The starting design was an 86-residue minibinder modelled against a thiol-disulfide isomerase/thioredoxin from Micromonosporaceae, possibly a single domain of that protein.

Target sequence: MADSVVGEGLDRALLERLGVEPGRVTLLQFSTAFCAPCRAVRRISAEVAALLPEVRHVEVDAESHLDEVRALEIGRTPTLLILDAGGRVTRRATGVPTKPQLIAALAGLLAA

Starting binder sequence: PKSYEELLEILKILLDAIFEFLDEYLSDDNPAARRSLKRMLKDGYKEVVKEGDPRLARRQIRKFQRGFMKVDGNLGFGFDFDDLFQ

A model of the two together, with the target as the first chain:
Amino acid sequence: MADSVVGEGLDRALLERLGVEPGRVTLLQFSTAFCAPCRAVRRISAEVAALLPEVRHVEVDAESHLDEVRALEIGRTPTLLILDAGGRVTRRATGVPTKPQLIAALAGLLAA
Amino acid sequence: PKSYEELLEILKILLDAIFEFLDEYLSDDNPAARRSLKRMLKDGYKEVVKEGDPRLARRQIRKFQRGFMKVDGNLGFGFDFDDLFQ
């Protein structure tokens, strides 16, 4: 499977190494230490996950997961991937989303 | 597939998020336009509540989502979404 390309399912082994559980929509965040914008993404992602029980936030230390970072073409932190319940990357973003942006992106997945 | 109640909850969460966005980013430039947008969104939500139809709820979620992307795109935020509707 093309594990670095949006629209294709990620390798199951890769998902397991990142702590992603199947069956839920996942906000997969890549972060490093000493990263103020990463803290903002964490806060916003946690708030959204609390509002939407089907959504889980998973934060990955990029420095501890270099193989996965390369496979997913993570070029900067924070990077946030939105995975559907089947583990497919549906959206990718760098920077800090607003809460409405994140909820709007998720609403379409959850309504489908 | 989601029930009407699940879809209505998603729609309410989306509506509230859009209202928060409009209050934060459009509050001082054109308050009449902000009020008009909020009324239109609230009317759409009320129609879903009135009809109790999961298909209408789903359609309204997509309509709110598309409308928000138009407003959000005009403000030029640094968050970049890939659109998979192609």

Binder helices 1 and 3 lay against the target's largely nonpolar C-terminal helix, from P100 to A111. Near the binder's N-terminus, K2 paired with target E54, while F79 and F81 in its C-terminal loop reached toward the target strand carrying R91 and A93. All structures and binding effects described here were computed, not measured.

## Variant 1: F81M

Binder F81 touched target R91, Q101 and A105. The prediction for F81M was no real change in binding. Methionine made no stable contact, but the pose shifted and binder F77 met target A93, which may have compensated. The starting sequence remained the working design.

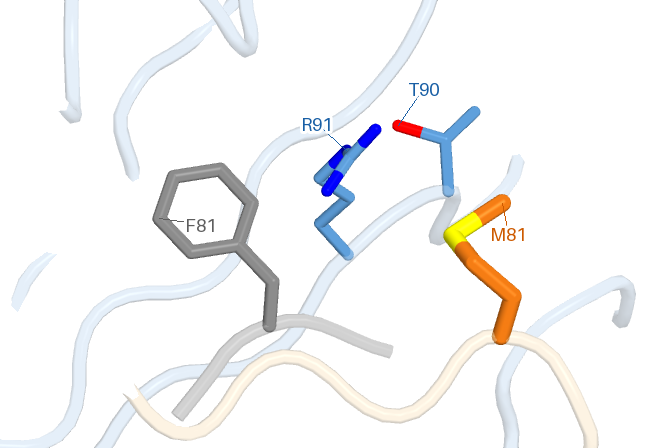
F81M near target T90 and R91, with the old binder overlaid on the new pose (old side chain gray, new orange, target residues blue). Only one of the repeated predictions is pictured each time, with dashes for its possible hydrogen bonds; only those that persist from model to model count as bonds in the text.

## Variant 2: F79W

Binder F79 rested against target A93, P97 and Q101. Under F79W, predicted affinity held steady. Tryptophan kept those partners, added G95, V96 and L102, and hydrogen-bonded to the backbone of T94 and G95. The extra contacts brought no evident benefit, and the substitution was not kept.

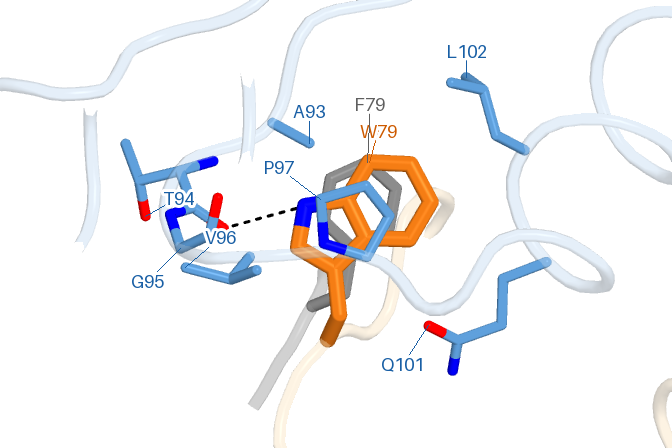
F79W beside target A93 to P97, Q101 and L102.

## Variant 3: K2I/I10L

Besides its salt bridge to target E54, binder K2 touched L110 and hydrogen-bonded to its backbone. I10, in binder helix 1, contacted target A107 and L110. After K2I/I10L, the binder showed a predicted loss in affinity relative to the working design. Leucine kept the old partners and added A111, whereas I2 touched only A111, and binder E6 now lay near the like-charged E54. Losing the lysine's polar interactions was a plausible cause, although neither substitution was tested alone.

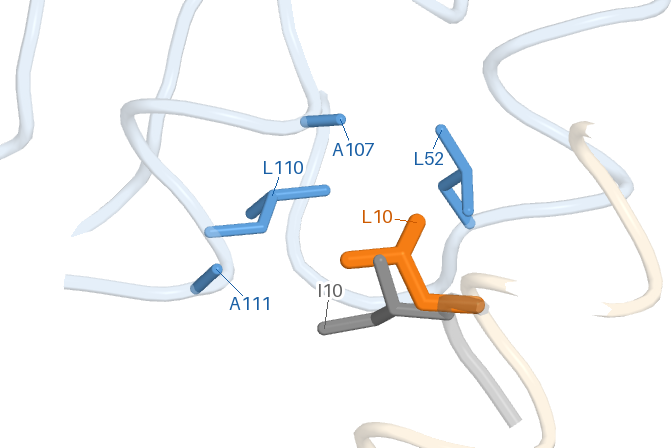
I10L among target L52, A107, L110 and A111.

## Variant 4: D82E

Binder D82, in the C-terminal loop, had no lasting contact with the target. D82E was predicted to leave binding unchanged. The longer glutamate kept the charge and likewise found no partner, so it was not adopted.

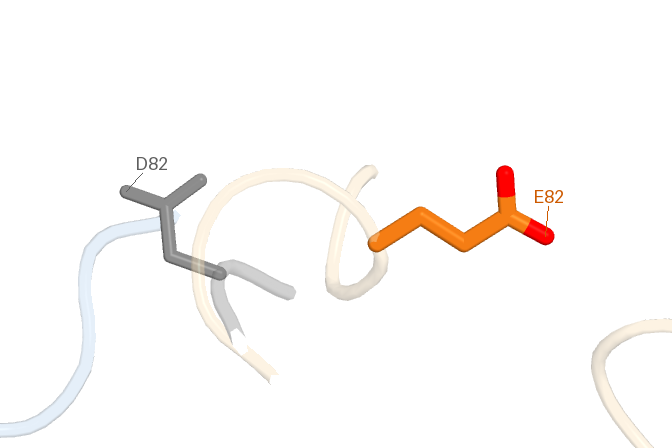
D82E, with the old binder overlaid on the new pose and no target residue near enough to draw.

## Variant 5: I10K

Binder I10 sat against target A107 and L110. Under I10K, modelled affinity went down. Lysine touched L52 and L110 and formed a salt bridge with E54, but left A107, and binder I13 lost target L51. The new ion pair probably did not repay the cost of placing a charge in a nonpolar patch.

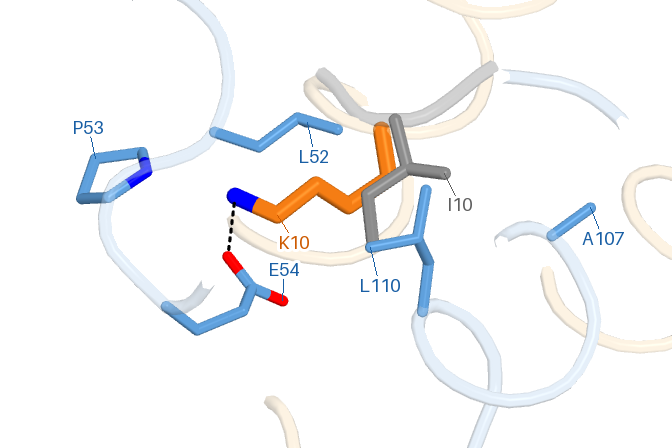
I10K with target L52, P53, E54, A107 and L110.

## Variant 6: F21I/F77H

F21, in binder helix 1, lay against target P100, and loop residue F77 only grazed target Q101. After F21I/F77H, predicted affinity fell below that of the working design. Histidine hydrogen-bonded to Q101, but isoleucine did not hold P100, which binder E20 now touched. Aromatic rings stack well against proline, so removing F21 may have been the costly half of the pair.

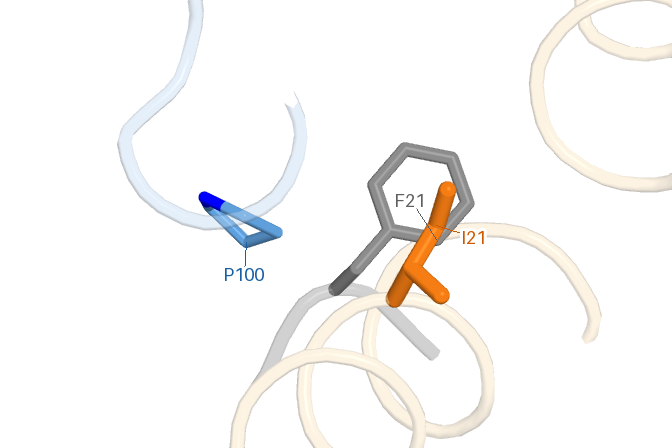
F21I near target P100.

## Variant 7: F21L/F81L

This variant replaced both the binder ring on target P100 and the one contacting R91, Q101 and A105. F21L/F81L was predicted to reduce binding. The pose shifted, L21 had no stable partner, and L81 retained only A105. A second unfavorable result without F21 strengthened the case for that ring, without isolating its effect.

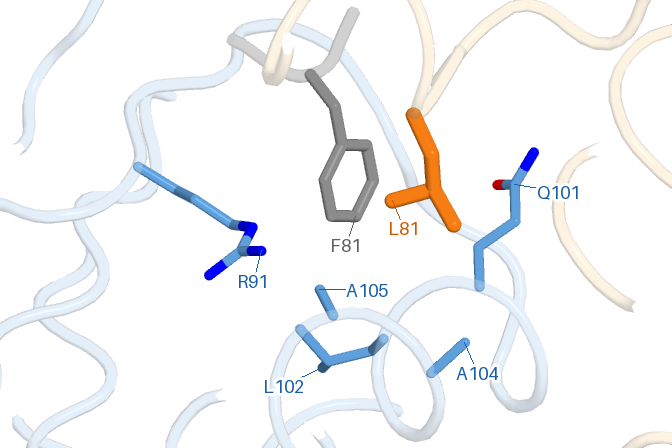
F81L near target R91, Q101, L102, A104 and A105.

## Variant 8: I10V/L84Q

Binder I10 contacted target A107 and L110, while loop residue L84 had no regular partner. Under I10V/L84Q, computed affinity stayed level. Valine kept only L110, glutamine remained free, and binder D82 gained a backbone-to-backbone hydrogen bond with target R92. Position 10 seemed to tolerate a smaller nonpolar residue better than a charge. Neither substitution was retained.

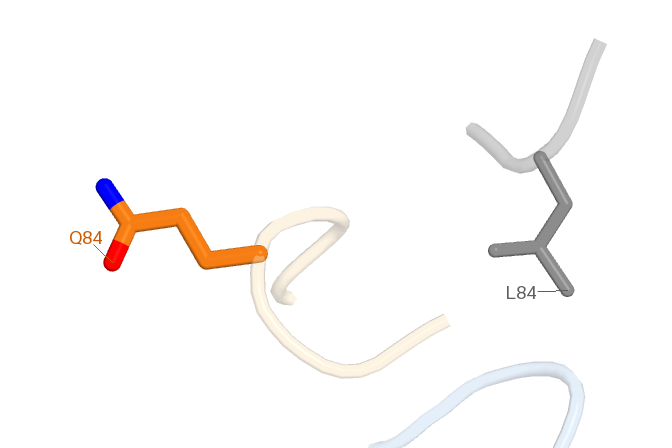
L84Q, with the old binder overlaid on the new pose and no target residue within drawing range.

## Variant 9: F79E

Here an acid replaced the binder ring that touched target A93, P97 and Q101. After F79E, predicted affinity was on a par with the working design. Glutamate made no persistent contact, although binder F81 gained target G95. As neither enlarging nor removing the ring mattered much, this loop appeared adaptable. F79 stayed.

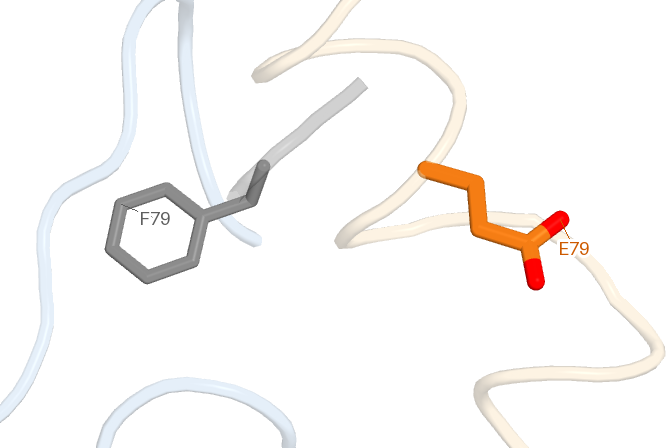
F79E, with the old binder overlaid on the new pose and no target residue close enough to show.

## Variant 10: I61T/F79I

I61, in binder helix 3, covered target A107 and A111, and F79 met A93, P97 and Q101. The prediction for I61T/F79I was weaker binding. Threonine still touched both alanines, while I79 merely brushed Q101. Since position 79 had tolerated glutamate, the likelier cause was a polar hydroxyl at position 61 facing the alanine methyl groups, though this was not tested separately.

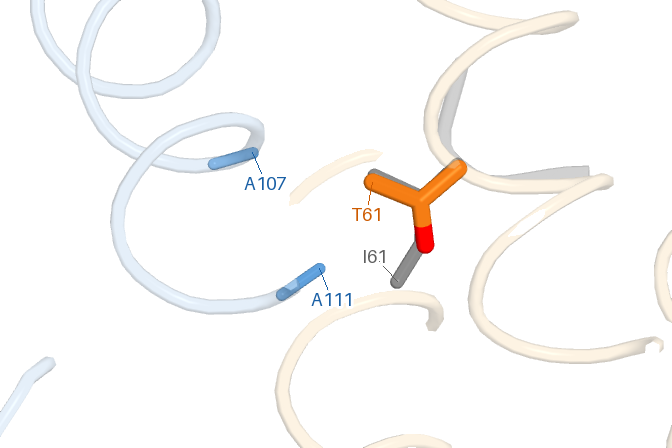
I61T against target A107 and A111.

## Variant 11: Q65V

Q65, in binder helix 3, hydrogen-bonded to the backbone of target A104. Under Q65V, predicted affinity went up. Valine gave up that bond and nestled against A104 and A107, suggesting that this alanine-rich surface favored a compact nonpolar neighbor. Binder L14 also traded target I103 for A107, but that had happened in poorer variants too. Q65V became the working design.

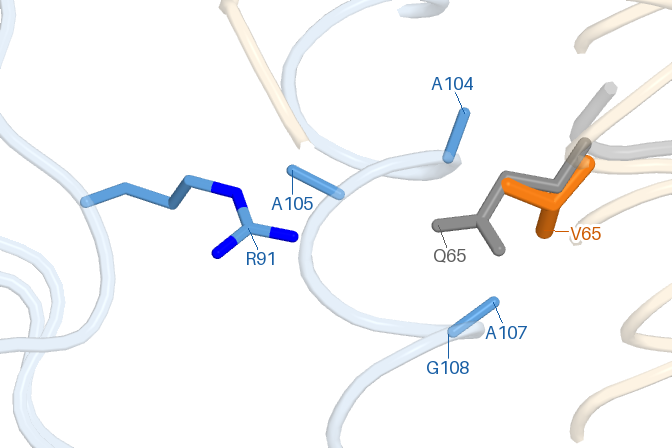
Q65V with target R91, A104, A105, A107 and G108.

## Variant 12: L14F

In the new working design, L14 of binder helix 1 touched target A104 and A107. After L14F, the binder showed a modelled loss in affinity. Phenylalanine contacted I103 and A104, while binder I13 and A17 both lost I103. The bulkier ring probably crowded its neighbors away from the target helix.

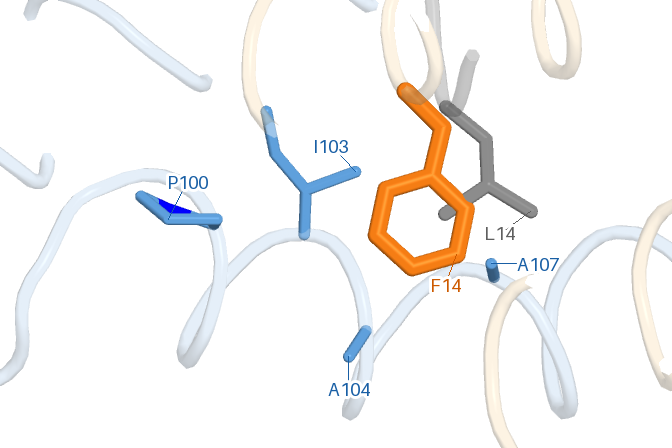
L14F beside target P100, I103, A104 and A107.

## Variant 13: K2F/A17R

Binder K2 engaged target E54 and L110, and A17, in helix 1, fitted against target P100 and I103. K2F/A17R was predicted to reduce binding severely. The complex could not be modelled reliably, so no new contacts could be assigned. Removing the salt bridge, forcing a long charged side chain into a small nonpolar site, or both could have been responsible.

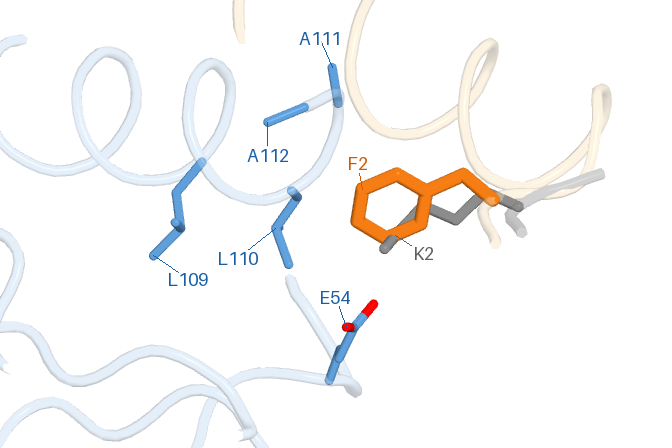
K2F, with the variant overlaid on the earlier pose near target E54 and L109 to A112.

## Variant 14: L84I

Binder L84 made no sustained contact with the target. Under L84I, predicted affinity was essentially unchanged. Isoleucine reached target R92, and binder F81 gained A93, but these peripheral contacts apparently added little. The substitution was set aside.

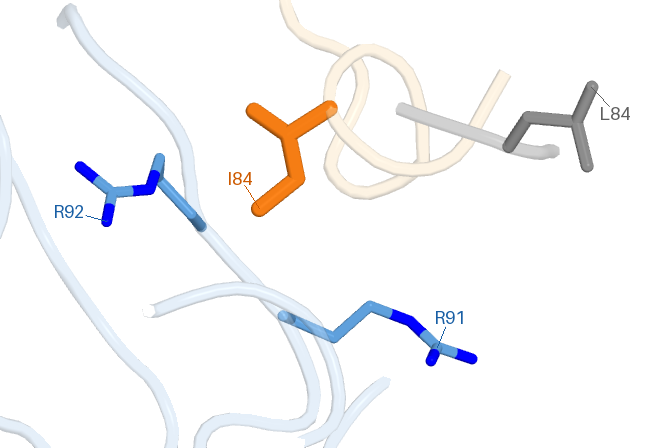
L84I near target R91 and R92, with the old binder overlaid on the new pose.

## Variant 15: L7F/F85Y

L7, in binder helix 1, touched target A111, whereas F85 in the terminal loop had no stable partner. After L7F/F85Y, the binder showed a predicted gain in affinity over the working design. F7 stayed on A111 and Y85 remained unengaged. Elsewhere, binder R62 gained target A111, V65 gained G108, and F81 gained A93. The helices may have seated more closely, but the contacts did not reveal which substitution was responsible. Both were carried forward.

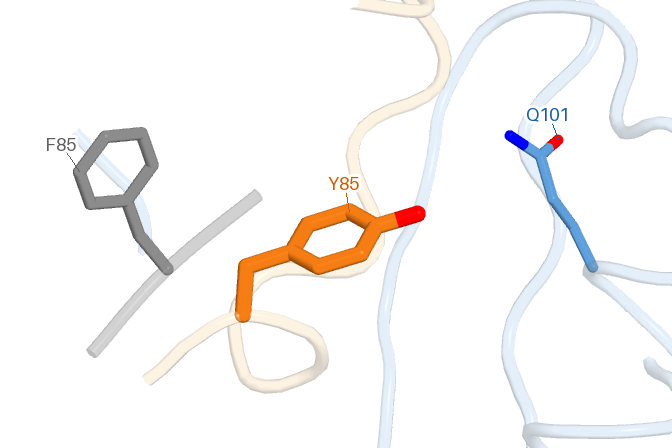
F85Y with target Q101.

## Variant 16: F81L

Binder F81 now contacted target I82, R91, A93, L102 and A105. The prediction for F81L was little change in binding. Leucine touched only R91 and Q101, so, as with methionine, the ring seemed dispensable. This pointed further toward F21L as the liability in variant 7. F81 was kept.

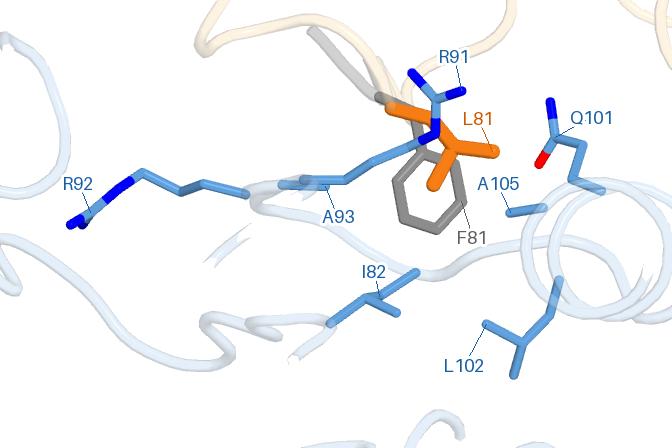
F81L among target I82, R91, R92, A93, Q101, L102 and A105.

## The final design and the target's preferences

The best design carried L7F/Q65V/F85Y. It was predicted to bind far better than the starting design, and its interface was modelled with confidence.

Final binder sequence: PKSYEEFLEILKILLDAIFEFLDEYLSDDNPAARRSLKRMLKDGYKEVVKEGDPRLARRQIRKFVRGFMKVDGNLGFGFDFDDLYQ

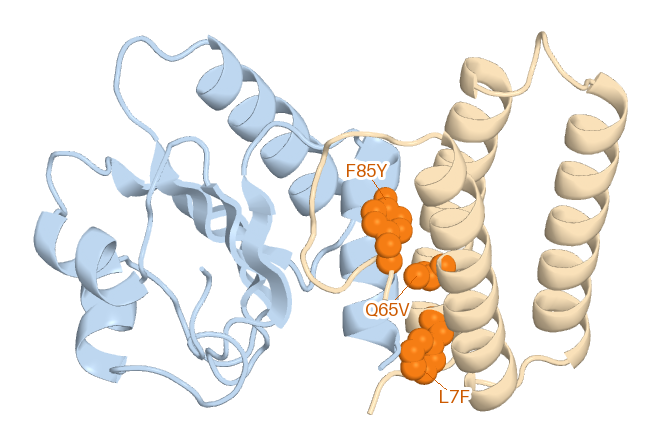
The final complex, with the target pale blue, the binder pale orange and the substituted side chains as orange spheres.

The predictions favored close nonpolar coverage of the target helix from P100 to A111. The clearest evidence came from single substitutions in the binder: valine was preferred to glutamine at 65, leucine to phenylalanine at 14, and isoleucine to lysine at 10. Paired substitutions suggested, less firmly, keeping lysine at 2 for target E54, a small residue at 17, an aromatic ring at 21 for target P100, and a hydrophobe at 61. Phenylalanine at 7 and tyrosine at 85 were favored as a pair. Binder I13, R58, F68 and D72 also contacted the target but were never varied.

Loop positions 79, 81, 82 and 84 were tolerant, and extra contacts there brought no predicted gain. The changes to avoid, according to the models, were charged or polar side chains against the nonpolar face of the target helix, and added bulk where binder helix 1 already fitted closely around positions 14 and 17.